Side-chain changes in a minibinder against a Chromobacterium carrier domain

Target, a carrier domain-containing protein from Chromobacterium: MTNEKTISTTPPQAGGAPQAKAANPRQWLHGRLRQLLAEDGELNPTENLMYYGLDSLRLMTLAAELNARGIPVRTEELSRSPTLADWEALLDARQADA

Starting binder, 91 residues: NDIISSEDYKEFVKISEKLLRKVVKEKLGDKFVDKIVKFLMKKLIKTELFKKMFEKYKKYKKKGKKALKKFKQRLKNFLNFIVFLFILALN

Folding the sequences together gives this model.
């Protein structure tokens, strides 16, 4: 019933990179988006990512990476409201269901 | 005071249409390109999305040719996403 603590003091788990397993999925998403969009600064969480140059290839790449990390999403779902804030909410919902 | 400069706006629309045509050809081939571009441009120019891109265009144009060239790549990516949404809607 009790969830794992989200702080970095949890014991290491087999099967993943230590920082990837201990990292907040939201933090990973923010960093990955900055890489994909070639943005050095923080993204405005409510700004439409299309203004930063998000295209279908980058969208599909991100969806595939989220699925590989155990967060099931579809490109259609990401495309409906392509903002960091809405995607973070989607990630939270998909992890809570797990 | 909110009247869009007709010259800047017309140029932005021409650039957008030219880039949109390239994207449509790349993703959907040469058939029906003119009809698809005309349809998408008509819908797109009414959107807040497009109006905000025009505001960004004006900013980058004032910064100079190099900044404008970088903006045009972002505009092409934006239009790529628009075509992607169109394809999804056909489903």
């Amino acid at each position: 019933m009790t969830n794992e603590k989200t702080i970095s003091t949890t014991p290491p788990q087999a099967g993943g990179a230590p920082q990837a397993k201990a990292a907040n999925p939201r933090q990973w998403l923010h960093g990955r988006l900055r890489q994909l969009l070639a943005e050095d600064g923080e993204l405005n969480p409510t700004e439409n990512l299309m203004y930063y140059g998000l295209d279908s290839l980058r969208l599909m790449t991100l969806a595939a990476e989220l699925n590989a990390r155990g967060i099931p999403v579809r490109t259609e779902e990401l495309s409906r409201s392509p903002t960091l804030a809405d995607w973070e909410a989607l990630l939270d919902a998909r992890q809570a269901d797990a | 005071n909110d009247i869009i400069s007709s010259e800047d706006y017309k140029e932005f629309v021409k650039i957008s249409e030219k880039l949109l045509r390239k994207v449509v050809k790349e993703k959907l081939g040469d058939k029906f390109v003119d009809k698809i571009v005309k349809f998408l441009m008509k819908k797109l120019i009414k959107t807040e999305l497009f109006k905000k891109m025009f505001e960004k265009y004006k900013k980058y144009k004032k910064k100079g040719k190099k900044a404008l060239k970088k903006f045009k790549q972002r505009l092409k990516n934006f239009l790529n996403f628009i075509v992607f949404l169109f394809i999804l809607a056909l489903n």

The binder's helix 3 rests against the target's Y51, while helix 4 covers the target's M50, the G53–D55 loop, S56 and L59. All structures and outcomes here are computed predictions, with nothing measured in an assay. Every change is made in the binder and compared with the current lead, initially the starting sequence.

1. True or false: M53R with F81T is predicted to favor binding. Result: False; predicted binding is far worse. M53 in helix 3 lies against the target's Y51, and F81 in helix 4 spans the target's M50, L54, D55, L59, S79 and P82. The mutant has no reliable docked structure, so its contacts are unknown. Adding charge at one nonpolar contact and shrinking the other could both be costly.

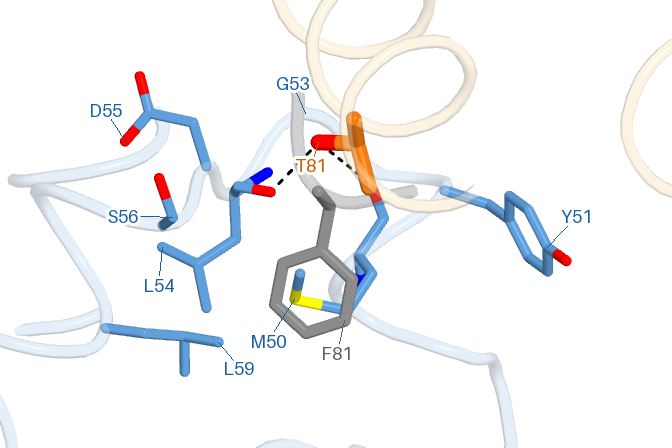
F81T near the target's M50, L54 and L59, with the old side chain gray, the new one orange and target residues blue. In every panel, a dashed line is a polar contact in that particular model; the text goes by what most predictions agree on, which may be fewer bonds.

2. Would M53K with N80Q hurt the binder's modelled grip? Result: Yes, severely. N80 in helix 4 hydrogen-bonds to the target's S56, including its backbone, and sits against the target's D55. Glutamine keeps the amide but may overshoot, while lysine brings charge to the target's Y51. With no dependable complex, the effects cannot be separated.

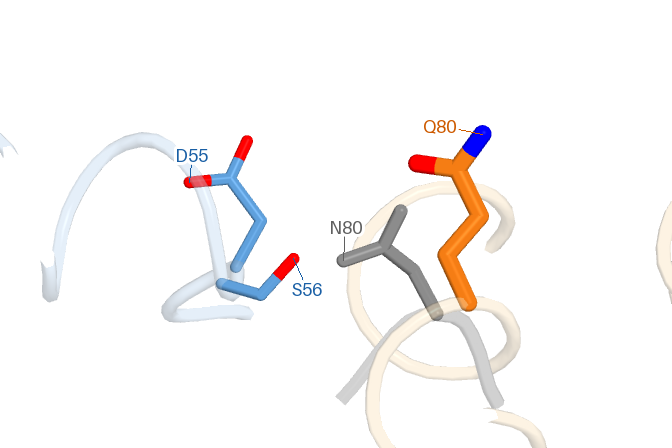
N80Q beside the target's D55 and S56.

3. Suppose E48S and L49Y are introduced. What happens to predicted binding? Result: It weakens greatly. In helix 3, E48 only grazes the target's Y51, whereas L49 presses against it. The mutant finds no settled placement. A bulky tyrosine may crowd this contact, although the lost glutamate could matter too.

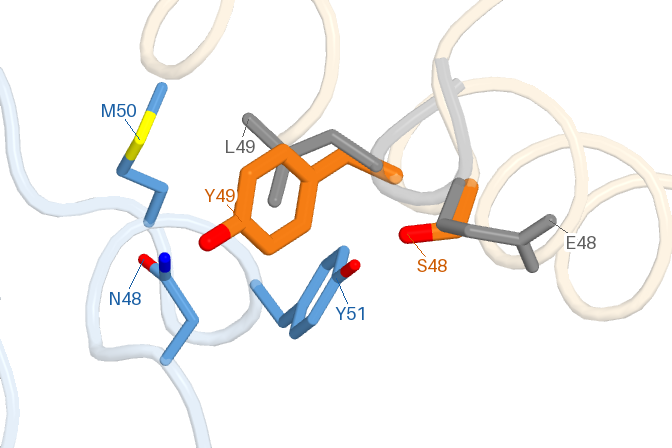
L49Y and E48S near the target's N48, M50 and Y51, with the mutant laid onto the earlier design's pose.

4. Predict the consequence of K52H with L85V for target engagement. Result: Much weaker engagement is expected. K52 in helix 3 forms a salt bridge with the target's E47 and leans on its Y51; L85 in helix 4 just brushes the target's S79. Docking becomes uncertain, perhaps because histidine is too short and too rarely charged to replace lysine.

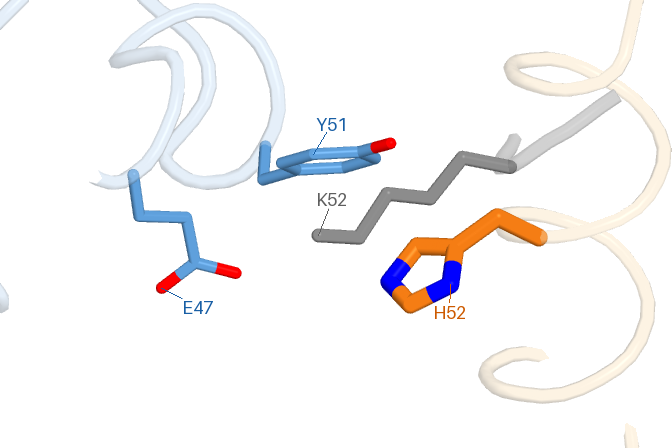
K52H with the target's E47 and Y51.

5. If the binder carries M53L and F81I, does predicted binding get stronger? Result: No, it weakens sharply, and no trustworthy complex emerges. Both changes preserve nonpolar character, at the target's Y51 and at its M50–L59 patch respectively. Shape may therefore matter, since these branched side chains reach less far than the originals.

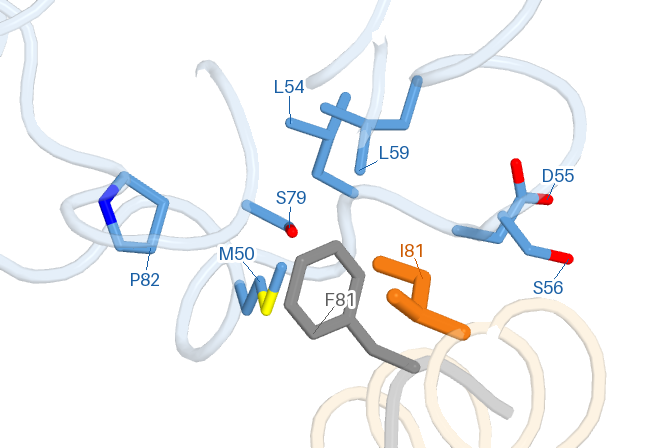
F81I among the target's M50, L54, L59 and P82.

6. True or false: L49K with R74Y should favor binding in the model. Result: False; it strongly disfavors binding. R74 in helix 4 pairs with the target's E39 and rests on its Y52. Tyrosine cannot make that salt bridge, and lysine adds charge where L49 meets the target's Y51. Either could explain why the mutant lacks a clear binding position.

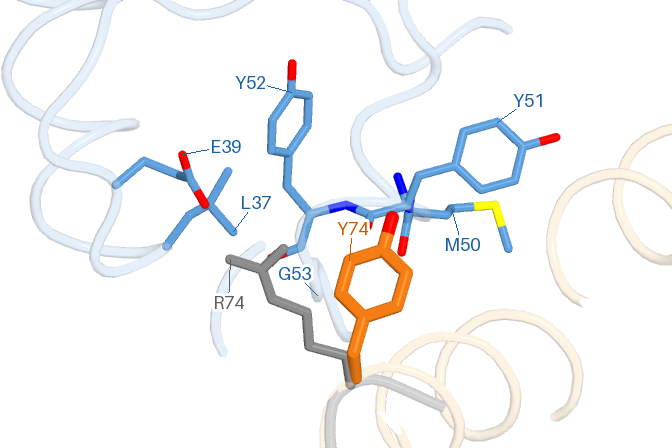
R74Y near the target's E39, Y51 and Y52, with the mutant laid onto the earlier design's pose.

7. Would L40F with N77K hurt the predicted grip? Result: Yes, badly. L40 in helix 2 has no consistent target contact, but N77 in helix 4 hydrogen-bonds to the backbone of the target's G53 and lies against its G53 and D55. The mutant docks unreliably. Lysine may be too long for this loop, or phenylalanine may disturb the binder's own fold.

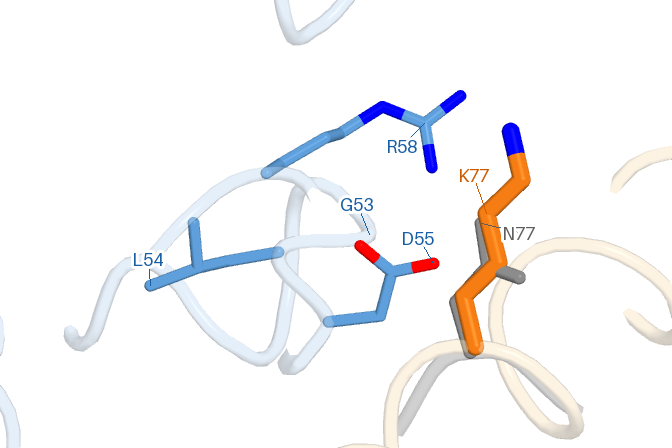
N77K near the target's G53, D55 and R58, with the mutant laid onto the earlier design's pose.

8. Suppose K56R and F81Y are introduced. How does modelled binding respond? Result: It falls steeply, leaving no credible complex. K56 in helix 3 touches the target's Y51, and arginine keeps its charge with a broader tip. Tyrosine adds a hydroxyl that may fit poorly among the target's M50, L54 and L59. Even conservative changes can apparently be too much together.

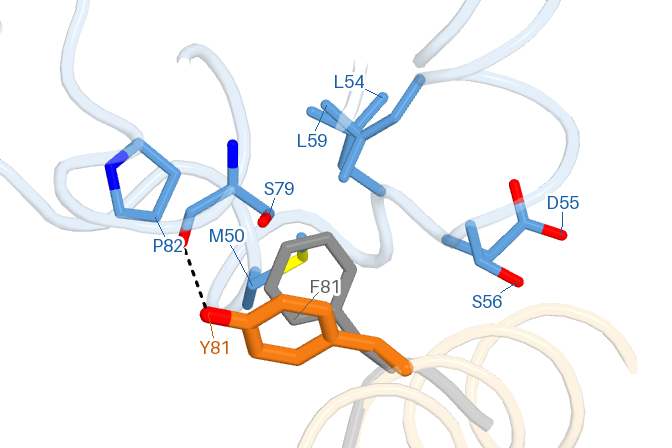
F81Y among the target's M50, L54, L59 and S79.

9. Predict the consequence of N77Y with F78Y. Result: Engagement is expected to be far weaker. These helix 4 neighbors contact the target's G53 loop and M50 respectively, and the mutant has no well-defined placement. Like lysine earlier, tyrosine at 77 replaces a compact amide with something larger; the new hydroxyl at 78 may also suit a methionine surface poorly.

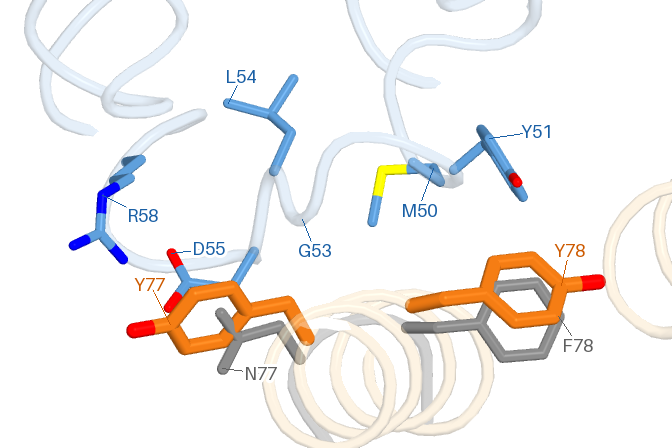
N77Y and F78Y near the target's M50, Y51, G53 and D55.

10. If the binder carries I82E and L88A, is stronger binding predicted? Result: No, much weaker. In helix 4, I82 covers the target's M50, while L88 only skims its E76 and S79. No dependable arrangement is found. Burying a carboxylate against methionine is a plausible penalty, though the smaller residue at 88 may contribute.

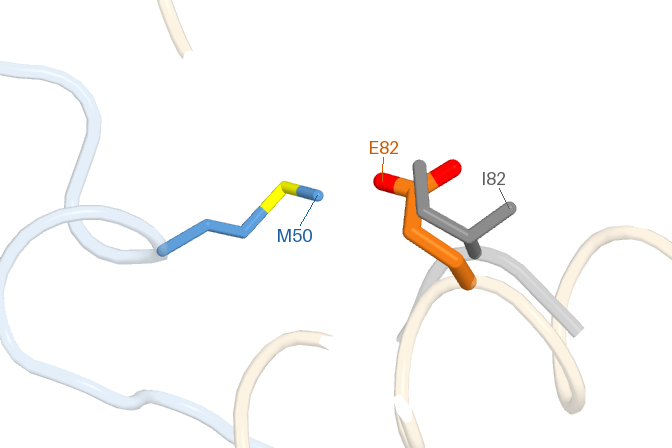
I82E beside the target's M50.

11. True or false: K52W with F84Q is expected to favor binding. Result: False; the predicted loss is large. Tryptophan cannot keep K52's salt bridge to the target's E47. Glutamine replaces the helix 4 ring that covers the target's S56, L59 and T75. Losing either charge pairing or nonpolar cover could account for the unresolved docking.

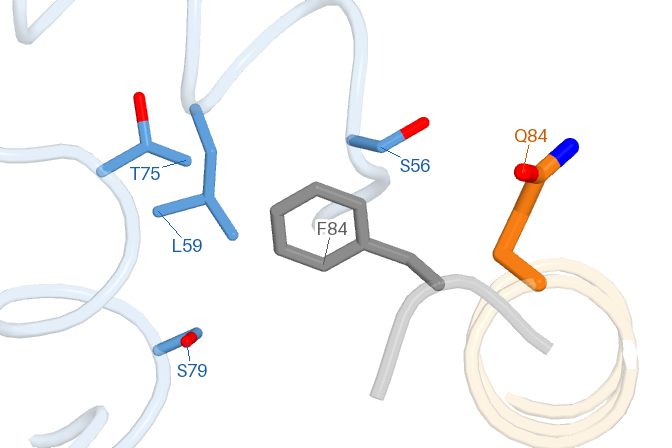
F84Q near the target's S56, L59, T75 and S79.

12. Would K56H with I82A hurt the modelled grip? Result: Yes, greatly, and the complex is again poorly defined. Histidine sets a polar ring where lysine's flexible chain meets the target's Y51, and alanine removes most of the side chain touching the target's M50. Either loss of fit may be responsible.

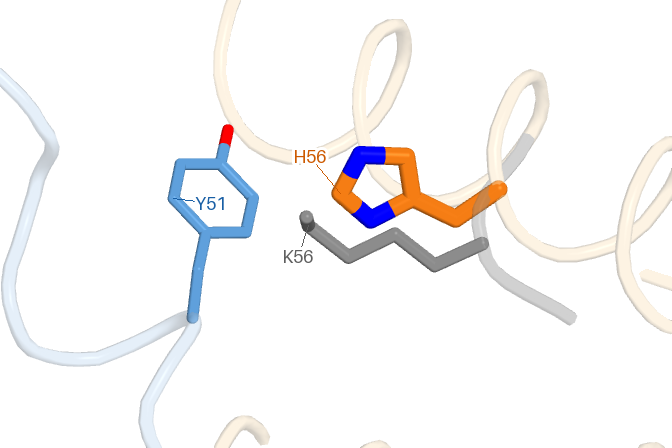
K56H beside the target's Y51.

13. Suppose K56L and A67S are introduced. What happens to predicted binding? Result: It improves, and this mutant becomes the current lead. L56 lies against the target's Y51 as lysine did, while position 67 in helix 4 has no regular target contact before or after. The binder's L88 now also rests on the target's E76. Leucine may suit the tyrosine ring better than lysine, arginine or histidine, although its effect is not isolated from A67S.

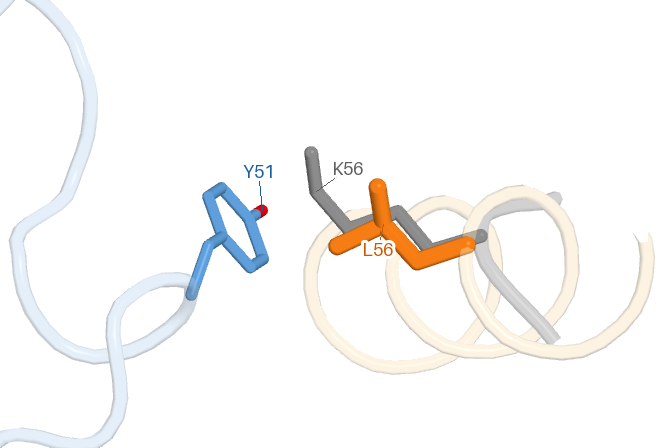
K56L beside the target's Y51.

14. Predict the consequence of L56Y with F81G. Result: Far weaker engagement is expected, so the current lead keeps L56 and F81. Glycine removes the whole side chain from the target's M50–L59 patch and can destabilize a helix, while tyrosine may be too bulky beside the target's Y51. The mutant gives no reliable complex to distinguish these possibilities.

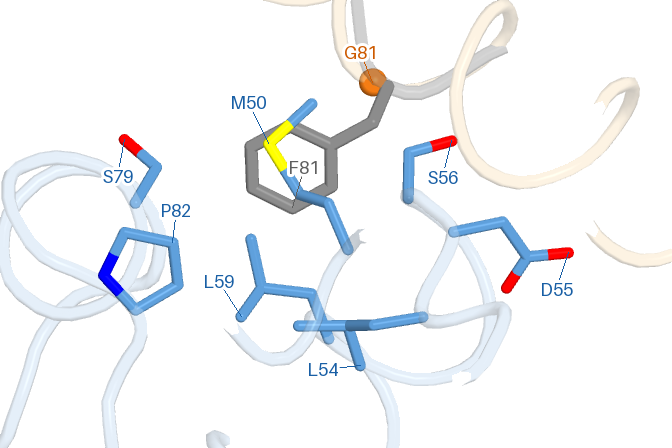
F81G near the target's M50, L54 and L59, with the mutant laid onto the earlier design's pose.

15. If the binder carries F81M and L85Q, does predicted binding get stronger? Result: Yes, and both changes join the current lead. M81 keeps contact with the target's M50, D55 and L59 and adds S56, giving up L54, S79 and P82. Where L85 only brushed the target's S79, Q85 hydrogen-bonds to its backbone and lies against the target's M50. The binder's R74 gains a hydrogen bond to the target's Y51 backbone. Flexible, nonpolar methionine may fit where threonine, isoleucine, tyrosine and glycine seemingly do not, but the gain could equally come from glutamine.

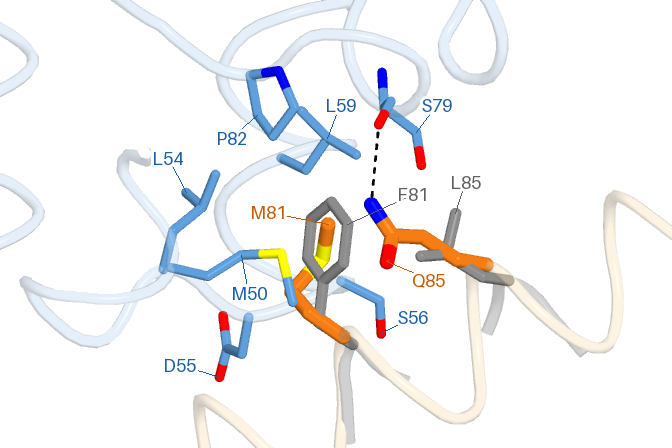
F81M and L85Q near the target's M50, S56, L59 and S79.

16. True or false: E55K with N80D is predicted to favor binding. Result: True; the current lead takes both changes. Position 55 in helix 3 has no persistent target contact with either residue. D80 retains asparagine's hydrogen bonds to the target's S56 and its contact with the target's D55, so contacts do not explain the gain. Unlike glutamine, aspartate preserves the original length, and its charge may suit the backbone at the start of the target's helix. The charge reversal at 55 could also contribute.

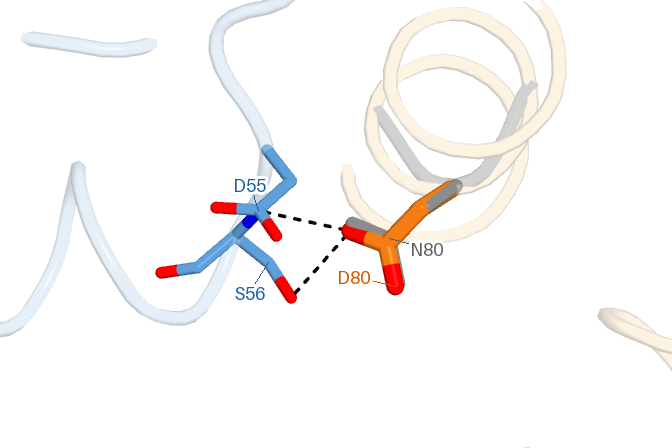
N80D beside the target's D55 and S56.

The best design carries E55K, K56L, A67S, N80D, F81M and L85Q. Its predicted binding is far better than the starting binder's, with a well-defined modelled interface.

Final binder: NDIISSEDYKEFVKISEKLLRKVVKEKLGDKFVDKIVKFLMKKLIKTELFKKMFKLYKKYKKKGKKSLKKFKQRLKNFLDMIVFQFILALN

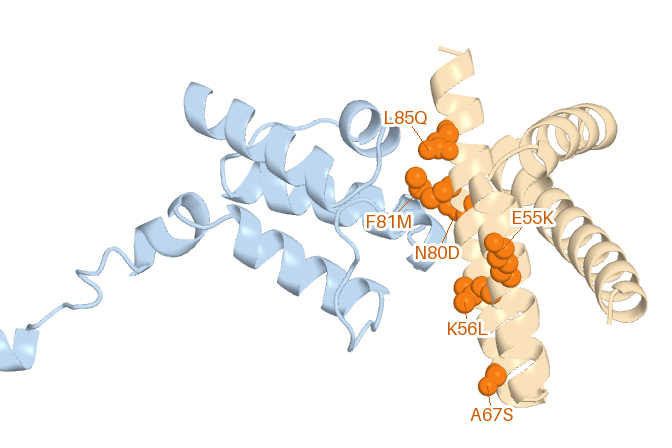
The final complex, with the target pale blue, the binder pale orange and side chains that differ from the start as orange spheres.

Because every mutant combines changes, the preferences at single positions are inferences. The predictions favor surrounding the target's Y51 with the binder's L49, M53 and L56, alongside K52, whose positive charge reaches the target's E47. Around the target's M50 and L59, they favor nonpolar cover from the binder's F78, M81, I82 and F84, with L88 resting on the target's E76.

They also favor polar groups of the right reach in the binder: R74 for the target's Y51 backbone, N77 for its G53 backbone, D80 and K27 for its S56, and Q85 for its S79 backbone. They argue against large rings at 49, 52 and 56, charged or branched replacements at 53, longer residues at 77 and 80, added polarity at 78 and 84, and small or polar residues at 81 and 82. Nonpolar character alone does not appear sufficient at 81, where the mutant with isoleucine is also predicted to bind far worse.